# Changing a minibinder against a fungal CID domain

Target, a CID domain-containing protein from Dothideomycetes: MAFTEDSLKAKLSSLNETQEAISTVGQWILFHRRHAERIAQVWIQRMRESTPSKKLVLIYLANEITQTSKMRKKEEFLRAFEPILADATQIAYKGSPADTQNKIRRVVEVWRQRNIFNPAVQQEVREEA

Starting binder, 69 residues: SESLKGLSPEEKAEERAELIEEIKILIETIEEIKKAGGFSIEEYEKNLIPGTIANLINRIKEILEILKE

Here is the predicted structure of the unmutated complex.
């Protein structure tokens, strides 16, 4: 069916610490790439509202979406996430205990190693973790 | 949800082509997940490779249902 913000919010609420949940929500989001800007805005808003464990899962969701988009050569989500990703990383990192901070740093390093984002964004994101 | 109902013949053809392409991408993603061997969050955290096989298969099933319209 058509994309709605309410459907997106329901998908984000269903997200948990399983690879299955992350990919399920991720693939649904990926199909709706024509709404990438709106999706990125709802995602960072949920980031601000969430517990530290949920913030980490939201980082994993961004990882799912952006790495898949890069692999498939679809620019929509890369363009939508790049302007907000440094702010989102800061929010997730500063709000989290040390073990979660280490996991966030790991994701950021993987993004750098795999050249997911343009170099300027990669640098900004790295500085926030 | 995705539907072909109410689309012009041209719109329907475009949407069907996009859905078929998504199936191809999903199959390729499943193959990569199987190569990585991981379905747990612990395995995901080691490799940070997107997707799981089970969820990708379910997406393919959803697409096939739409294509029956």
């Amino acid at each position: 069916m058509a994309f709605t913000e309410d459907s997106l919010k329901a998908k984000l609420s269903s997200l948990n610490e399983t690879q299955e949940a992350i990919s399920t929500v991720g693939q649904w989001i990926l199909f709706h790439r024509r709404h990438a800007e709106r999706i990125a805005q709802v995602w960072i808003q949920r980031m601000r509202e969430s517990t530290p464990s949920k913030k980490l899962v939201l980082i994993y969701l961004a990882n799912e979406i952006t790495q898949t988009s890069k692999m498939r050569k679809k620019e929509e989500f890369l363009r939508a996430f790049e302007p907000i990703l440094a702010d989102a990383t800061q929010i997730a990192y500063k709000g989290s205990p040390a073990d979660t901070q280490n996991k966030i740093r790991r994701v950021v390093e993987v993004w750098r190693q795999r050249n997911i984002f343009n170099p300027a964004v990669q640098q900004e994101v790295r500085e926030e973790a | 949800s995705e539907s072909l109902k109410g689309l012009s013949p041209e719109e329907k053809a475009e949407e069907r082509a996009e859905l078929i392409e998504e199936i191809k991408i999903l199959i390729e993603t499943i193959e990569e997940i199987k190569k990585a061997g991981g379905f747990s969050i612990e395995e995901y955290e080691k490799n940070l490779i997107p997707g799981t096989i089970a969820n990708l298969i379910n997406r393919i099933k959803e697409i096939l249902e739409i294509l029956k319209e």

The site was largely helical. Binder Y44, E45 and L48, in and just after a short helix, gathered around target Y60, near the basic target residues K103, R106 and R114. Binder loops ran past target Q19, S23 and E64 and reached target F31 and R72.

Every structure and every conclusion about binding here comes from computational prediction, not measurement. Each mutant was compared with the template, the best design up to that point, and all changes were in the binder.

## 1. G38D and N55D

This pair was predicted to be harmful. Loop residue G38 had no steady target contact, while N55 lay against target S23 and hydrogen-bonded to T24. The mutant could not be placed reliably. Either lost glycine flexibility or the added negative charges might explain this.

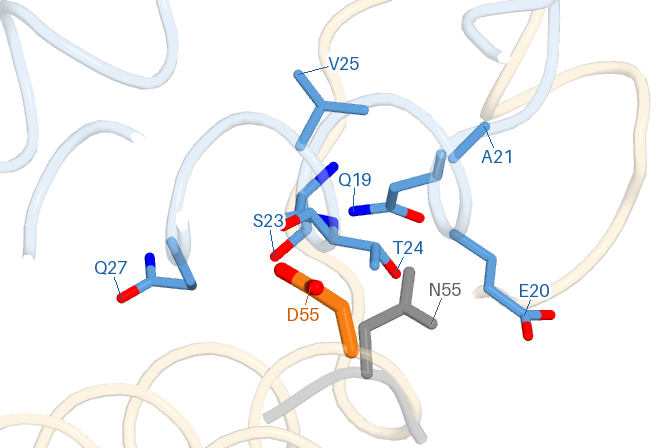
N55D overlaid on the template pose near target S23 and T24, with the old side chain gray, the new one orange and target residues blue. Dashes in these pictures mark polar contacts in a single prediction; only those that persist from model to model count as bonds in the text.

## 2. K46E

Reversing this charge was predicted to be harmless, though it brought no gain and was not kept. Lysine and glutamate both hydrogen-bonded to target R106 through the binder's helical backbone, probably explaining the tolerance.

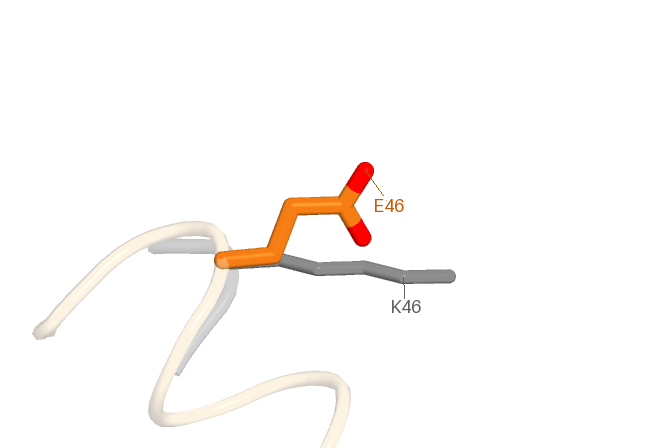
K46E, with no target residue close enough to draw.

## 3. G51Q

Predicted affinity decreased sharply. The backbone of loop residue G51 had hydrogen-bonded to target E64, and glutamine left the binding mode uncertain. This close approach may leave no room for a side chain.

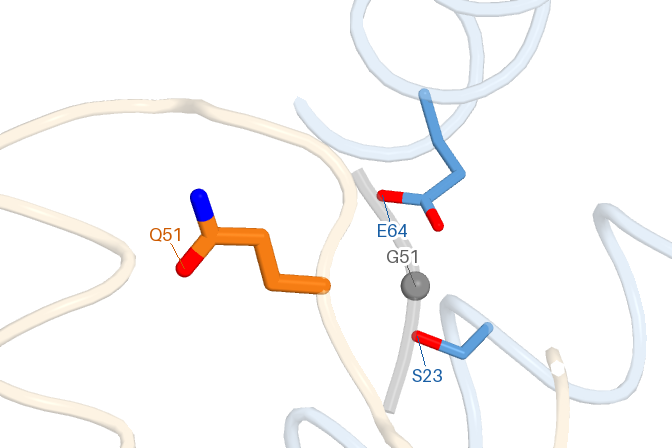
G51Q with target S23 and E64.

## 4. S40Y

With tyrosine here, the modelled interface deteriorated severely. S40, just before the helix, had only grazed target Q19, so its contacts hardly explain why no dependable pose remained. The ring may have crowded the helix entrance.

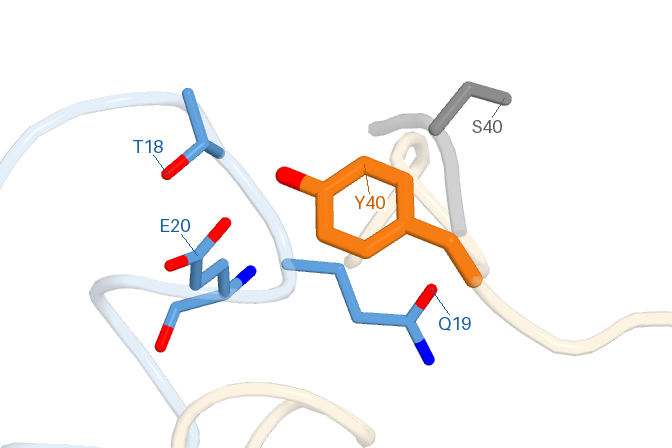
S40Y overlaid on the template pose near target T18, Q19 and E20.

## 5. P50Y

This change was predicted to be very harmful. P50 had rested against target E64 and Q67, whereas the mutant found no convincing placement. Proline is compact and restricts the backbone, so it plausibly shaped the loop between binder L48 and G51.

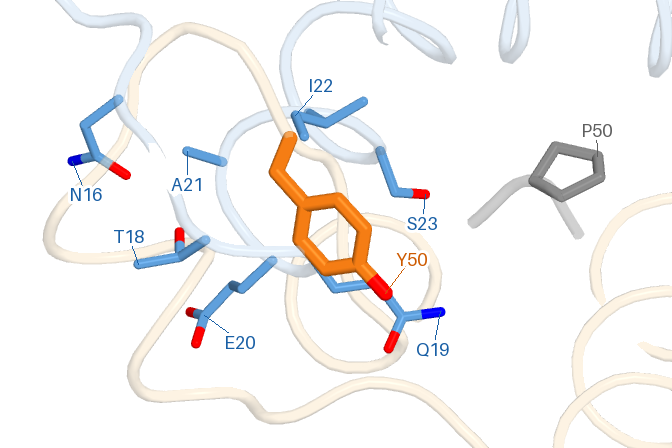
P50Y overlaid on the template pose near target Q19, I22 and S23.

## 6. E45W and R59G

Predicted affinity decreased greatly. Helix residue E45 had hydrogen-bonded to target Y60 and formed a salt bridge with K103, while loop residue R59 merely brushed target F31. No reliable complex emerged. Losing the carboxylate is the likelier cause, but R59G cannot be excluded.

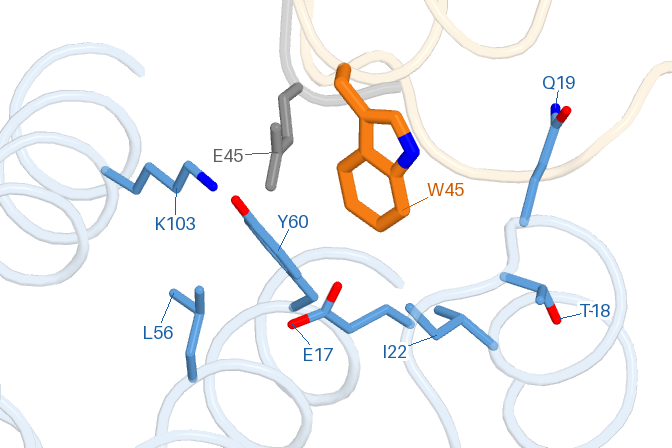
E45W with target L56, Y60 and K103.

## 7. E21Q and L64K

These changes were predicted to be harmless and were not retained. Neither loop position touched the target steadily, before or after. The backbone of binder G51 gained a hydrogen bond to target S23, without apparent benefit.

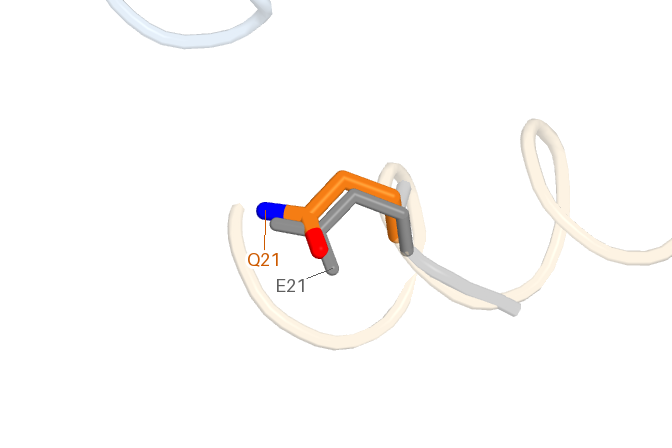
E21Q, with the old binder overlaid on the new pose and no target residue close enough to draw.

## 8. E45D and T52S

The modelled interface deteriorated badly. Both changes preserved chemistry but removed a carbon, and the pose became uncertain. Aspartate may be too short to reach target Y60 and K103, although serine could also have weakened the packing of binder T52 against target Q19.

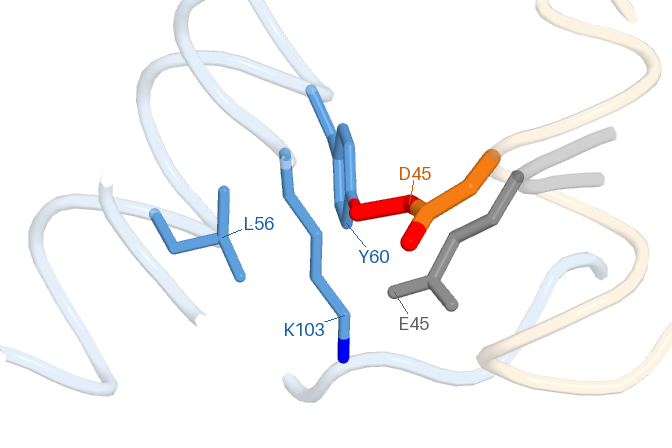
E45D with target L56, Y60 and K103.

## 9. E2V and T52Y

Predicted affinity decreased. In the template's loops, E2 had lain against target F31 and T52 against target Q19. The mutant lacked a trustworthy pose. Tyrosine may have been too bulky beside binder G51, but the two effects could not be separated.

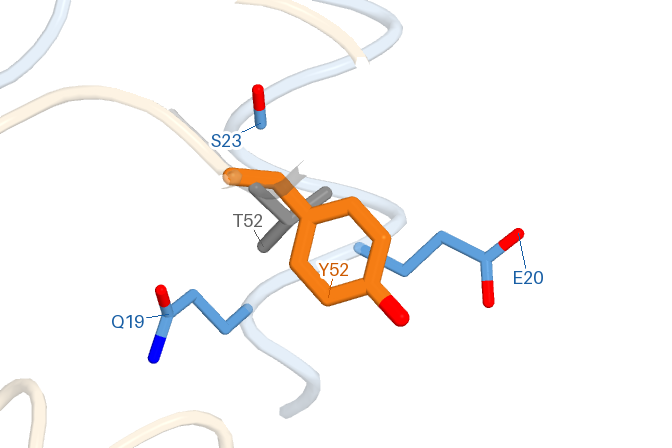
T52Y with target Q19, E20 and S23.

## 10. L26K

Lysine here was predicted to be strongly harmful. Loop residue L26 had made only glancing contact with target Q27 and R72, yet the mutant had no reliable placement. Repulsion from R72 or lost hydrophobic packing within the binder are possible reasons.

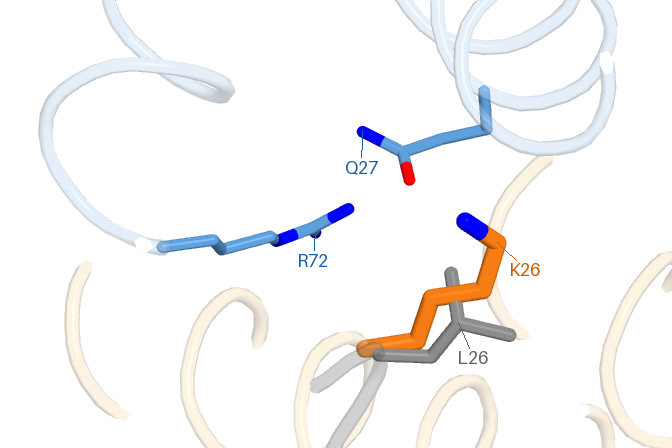
L26K overlaid on the template pose near target Q27 and R72.

## 11. N47Q

Predicted affinity held steady, and the template stayed as it was. This helix-end residue hydrogen-bonded to target R114 through its backbone in both versions, so lengthening the amide side chain apparently mattered little.

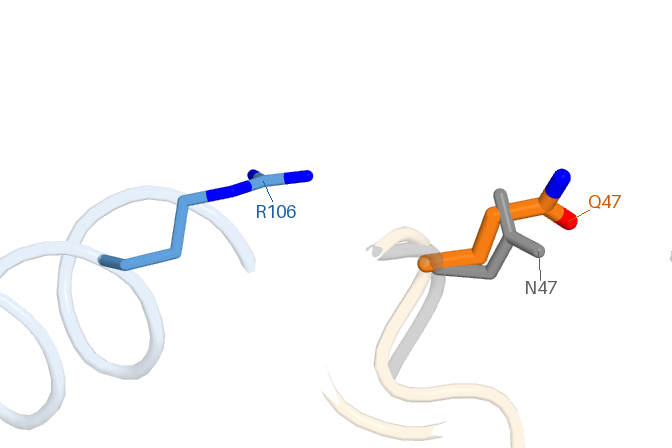
N47Q with target R106.

## 12. E45K

The modelled interface deteriorated drastically, this time with position 45 changed alone. Lysine put a positive charge where glutamate had paired with target K103 and bonded to Y60. Replacing attraction with repulsion would account for the loss of a credible pose.

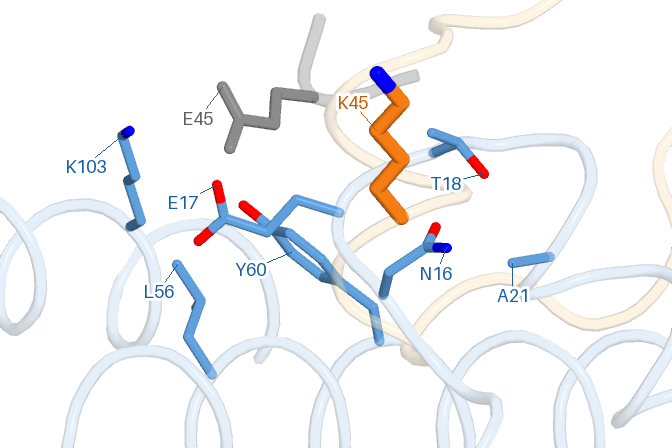
E45K overlaid on the template pose near target E17, Y60 and K103.

## 13. F39I and P50I

Together these were predicted to be very harmful. The backbone of loop residue F39 had hydrogen-bonded to target Q19, and P50 had packed against target E64 and Q67. The mutant's placement was uncertain. As with P50Y, losing proline may have disrupted the loop, though F39I could share responsibility.

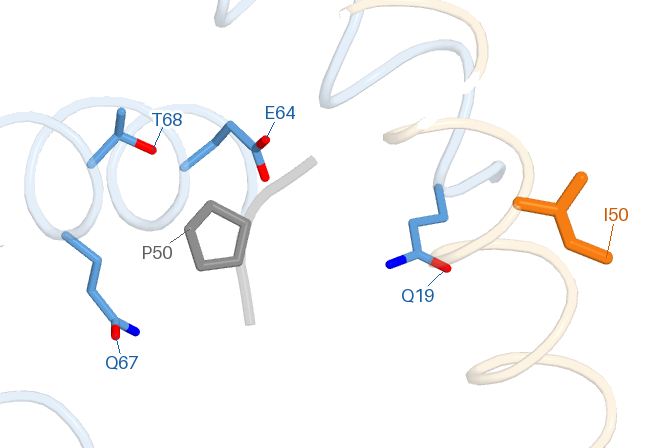
P50I overlaid on the template pose near target E64, Q67 and T68.

## 14. E45H

Predicted affinity decreased steeply, and no dependable pose was found. Histidine can hydrogen-bond but offers target K103 no negative charge. Taken together, the four replacements suggest that this position needs a carboxylate, perhaps with glutamate's full reach.

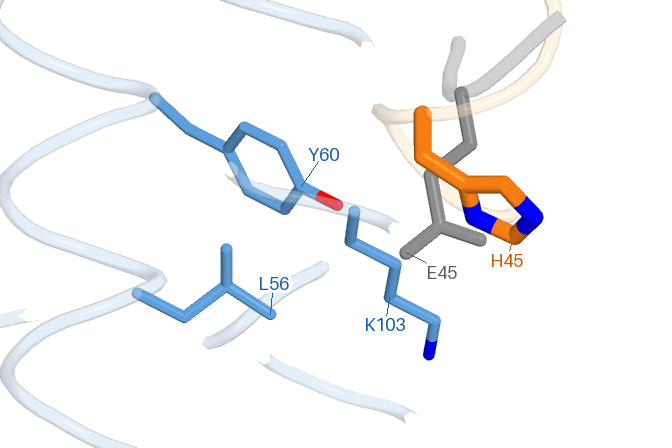
E45H with target L56, Y60 and K103.

## 15. E32A

The modelled interface improved greatly, and this mutant became the template. Loop residue E32 had no steady target contact, while alanine lightly touched target E20 and T24. Removing a negative charge near E20 may have relieved repulsion. Binder G51 also gained a backbone hydrogen bond to target S23, but that bond had brought no benefit in mutant 7.

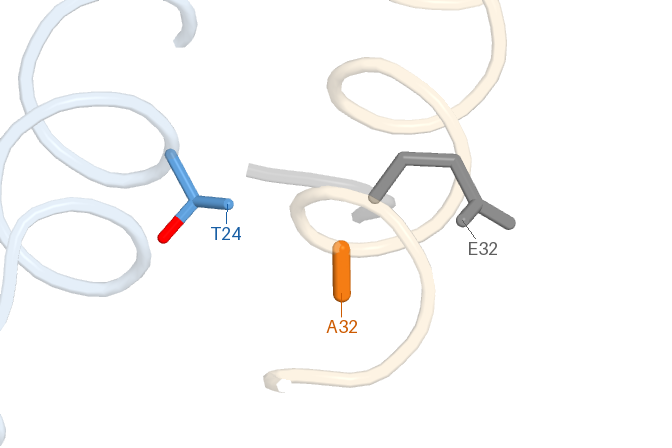
E32A near target T24, with the old binder overlaid on the new pose.

## 16. F39E and K46E

This pair was predicted to be helpful and was carried forward. In the new template F39 only skimmed target Q19, whereas glutamate packed against it. Position 46 kept its backbone bond to target R106. Binder E2 gained packing with target K74, and binder A32 with target E20. However, binder I41 lost contact with target Y60, and binder E45 came near the like-charged target E17. K46E alone had been neutral earlier, which hints at F39E, but that change was never isolated.

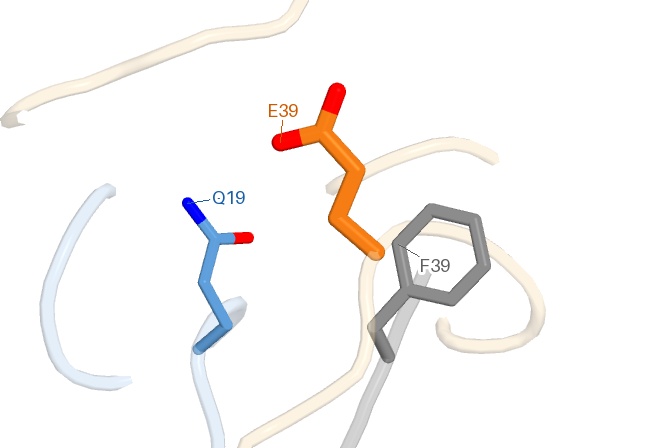
F39E with target Q19.

## 17. E22W and L48Q

The modelled interface deteriorated severely, leaving no reliable pose. Loop residue E22 had packed against target F31 and formed a salt bridge with R72. L48 had nestled among target Y60, R106, V107 and V110, its backbone bonding to N63, Q67 and R114. Polar glutamine seems ill suited to that largely hydrophobic pocket, but tryptophan also removed a charge partner for R72.

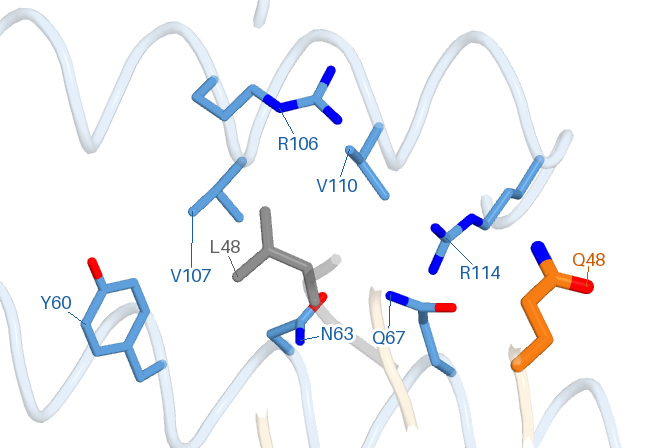
L48Q overlaid on the template pose near target Y60, V107, V110 and R114.

## 18. T52S and L56Q

Predicted affinity decreased substantially. T52 had lightly touched target Q19, and serine instead made a backbone hydrogen bond to target S23. Loop residue L56 had packed against target Q27, while glutamine made no steady contact. Binder E2, A32 and G51 also lost interactions with target K74, E20 and Q19, respectively. Lost leucine packing is a plausible cause, but T52S also appeared in mutant 8 and remains suspect.

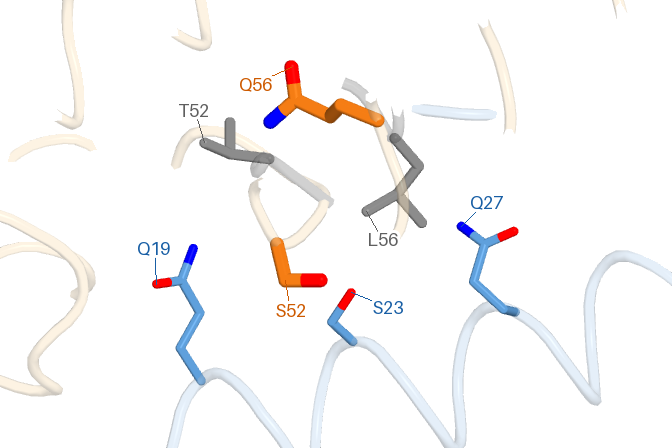
L56Q and T52S with target Q19, S23 and Q27.

## What this target wants from a binder

The best design was mutant 16, carrying E32A, F39E and K46E. It had a confidently modelled interface and was predicted to bind far better than the start.

Final binder: SESLKGLSPEEKAEERAELIEEIKILIETIEAIKKAGGESIEEYEENLIPGTIANLINRIKEILEILKE

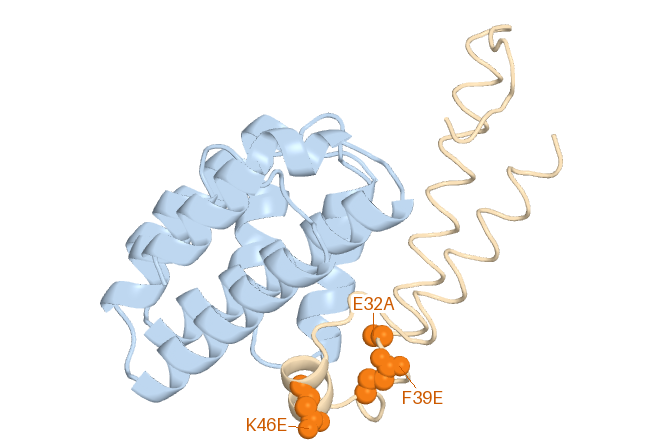
The final complex, with the target pale blue, the binder pale orange and side chains differing from the start as orange spheres.

The predictions favor glutamate at binder position 45, engaging target Y60 and K103, then P50 and G51 holding the loop against target E64. The modelled core also included binder Y44, packed on target Y60 and bonded to N63 and E64, and hydrophobic L48 beside target V107 and V110. Y44 was never varied, and L48 only within a pair.

At the edges, the predictions favor small, uncharged alanine at binder position 32 near target E20, and glutamates at 39 and 46 together. Positions 46 and 47 bonded through their backbones and tolerated the changes tried. Paired changes more tentatively support keeping E22, T52 and L56.

The predictions argue against removing the carboxylate at 45, adding bulk at 40, 50 or 51, and placing lysine at 26 near target R72.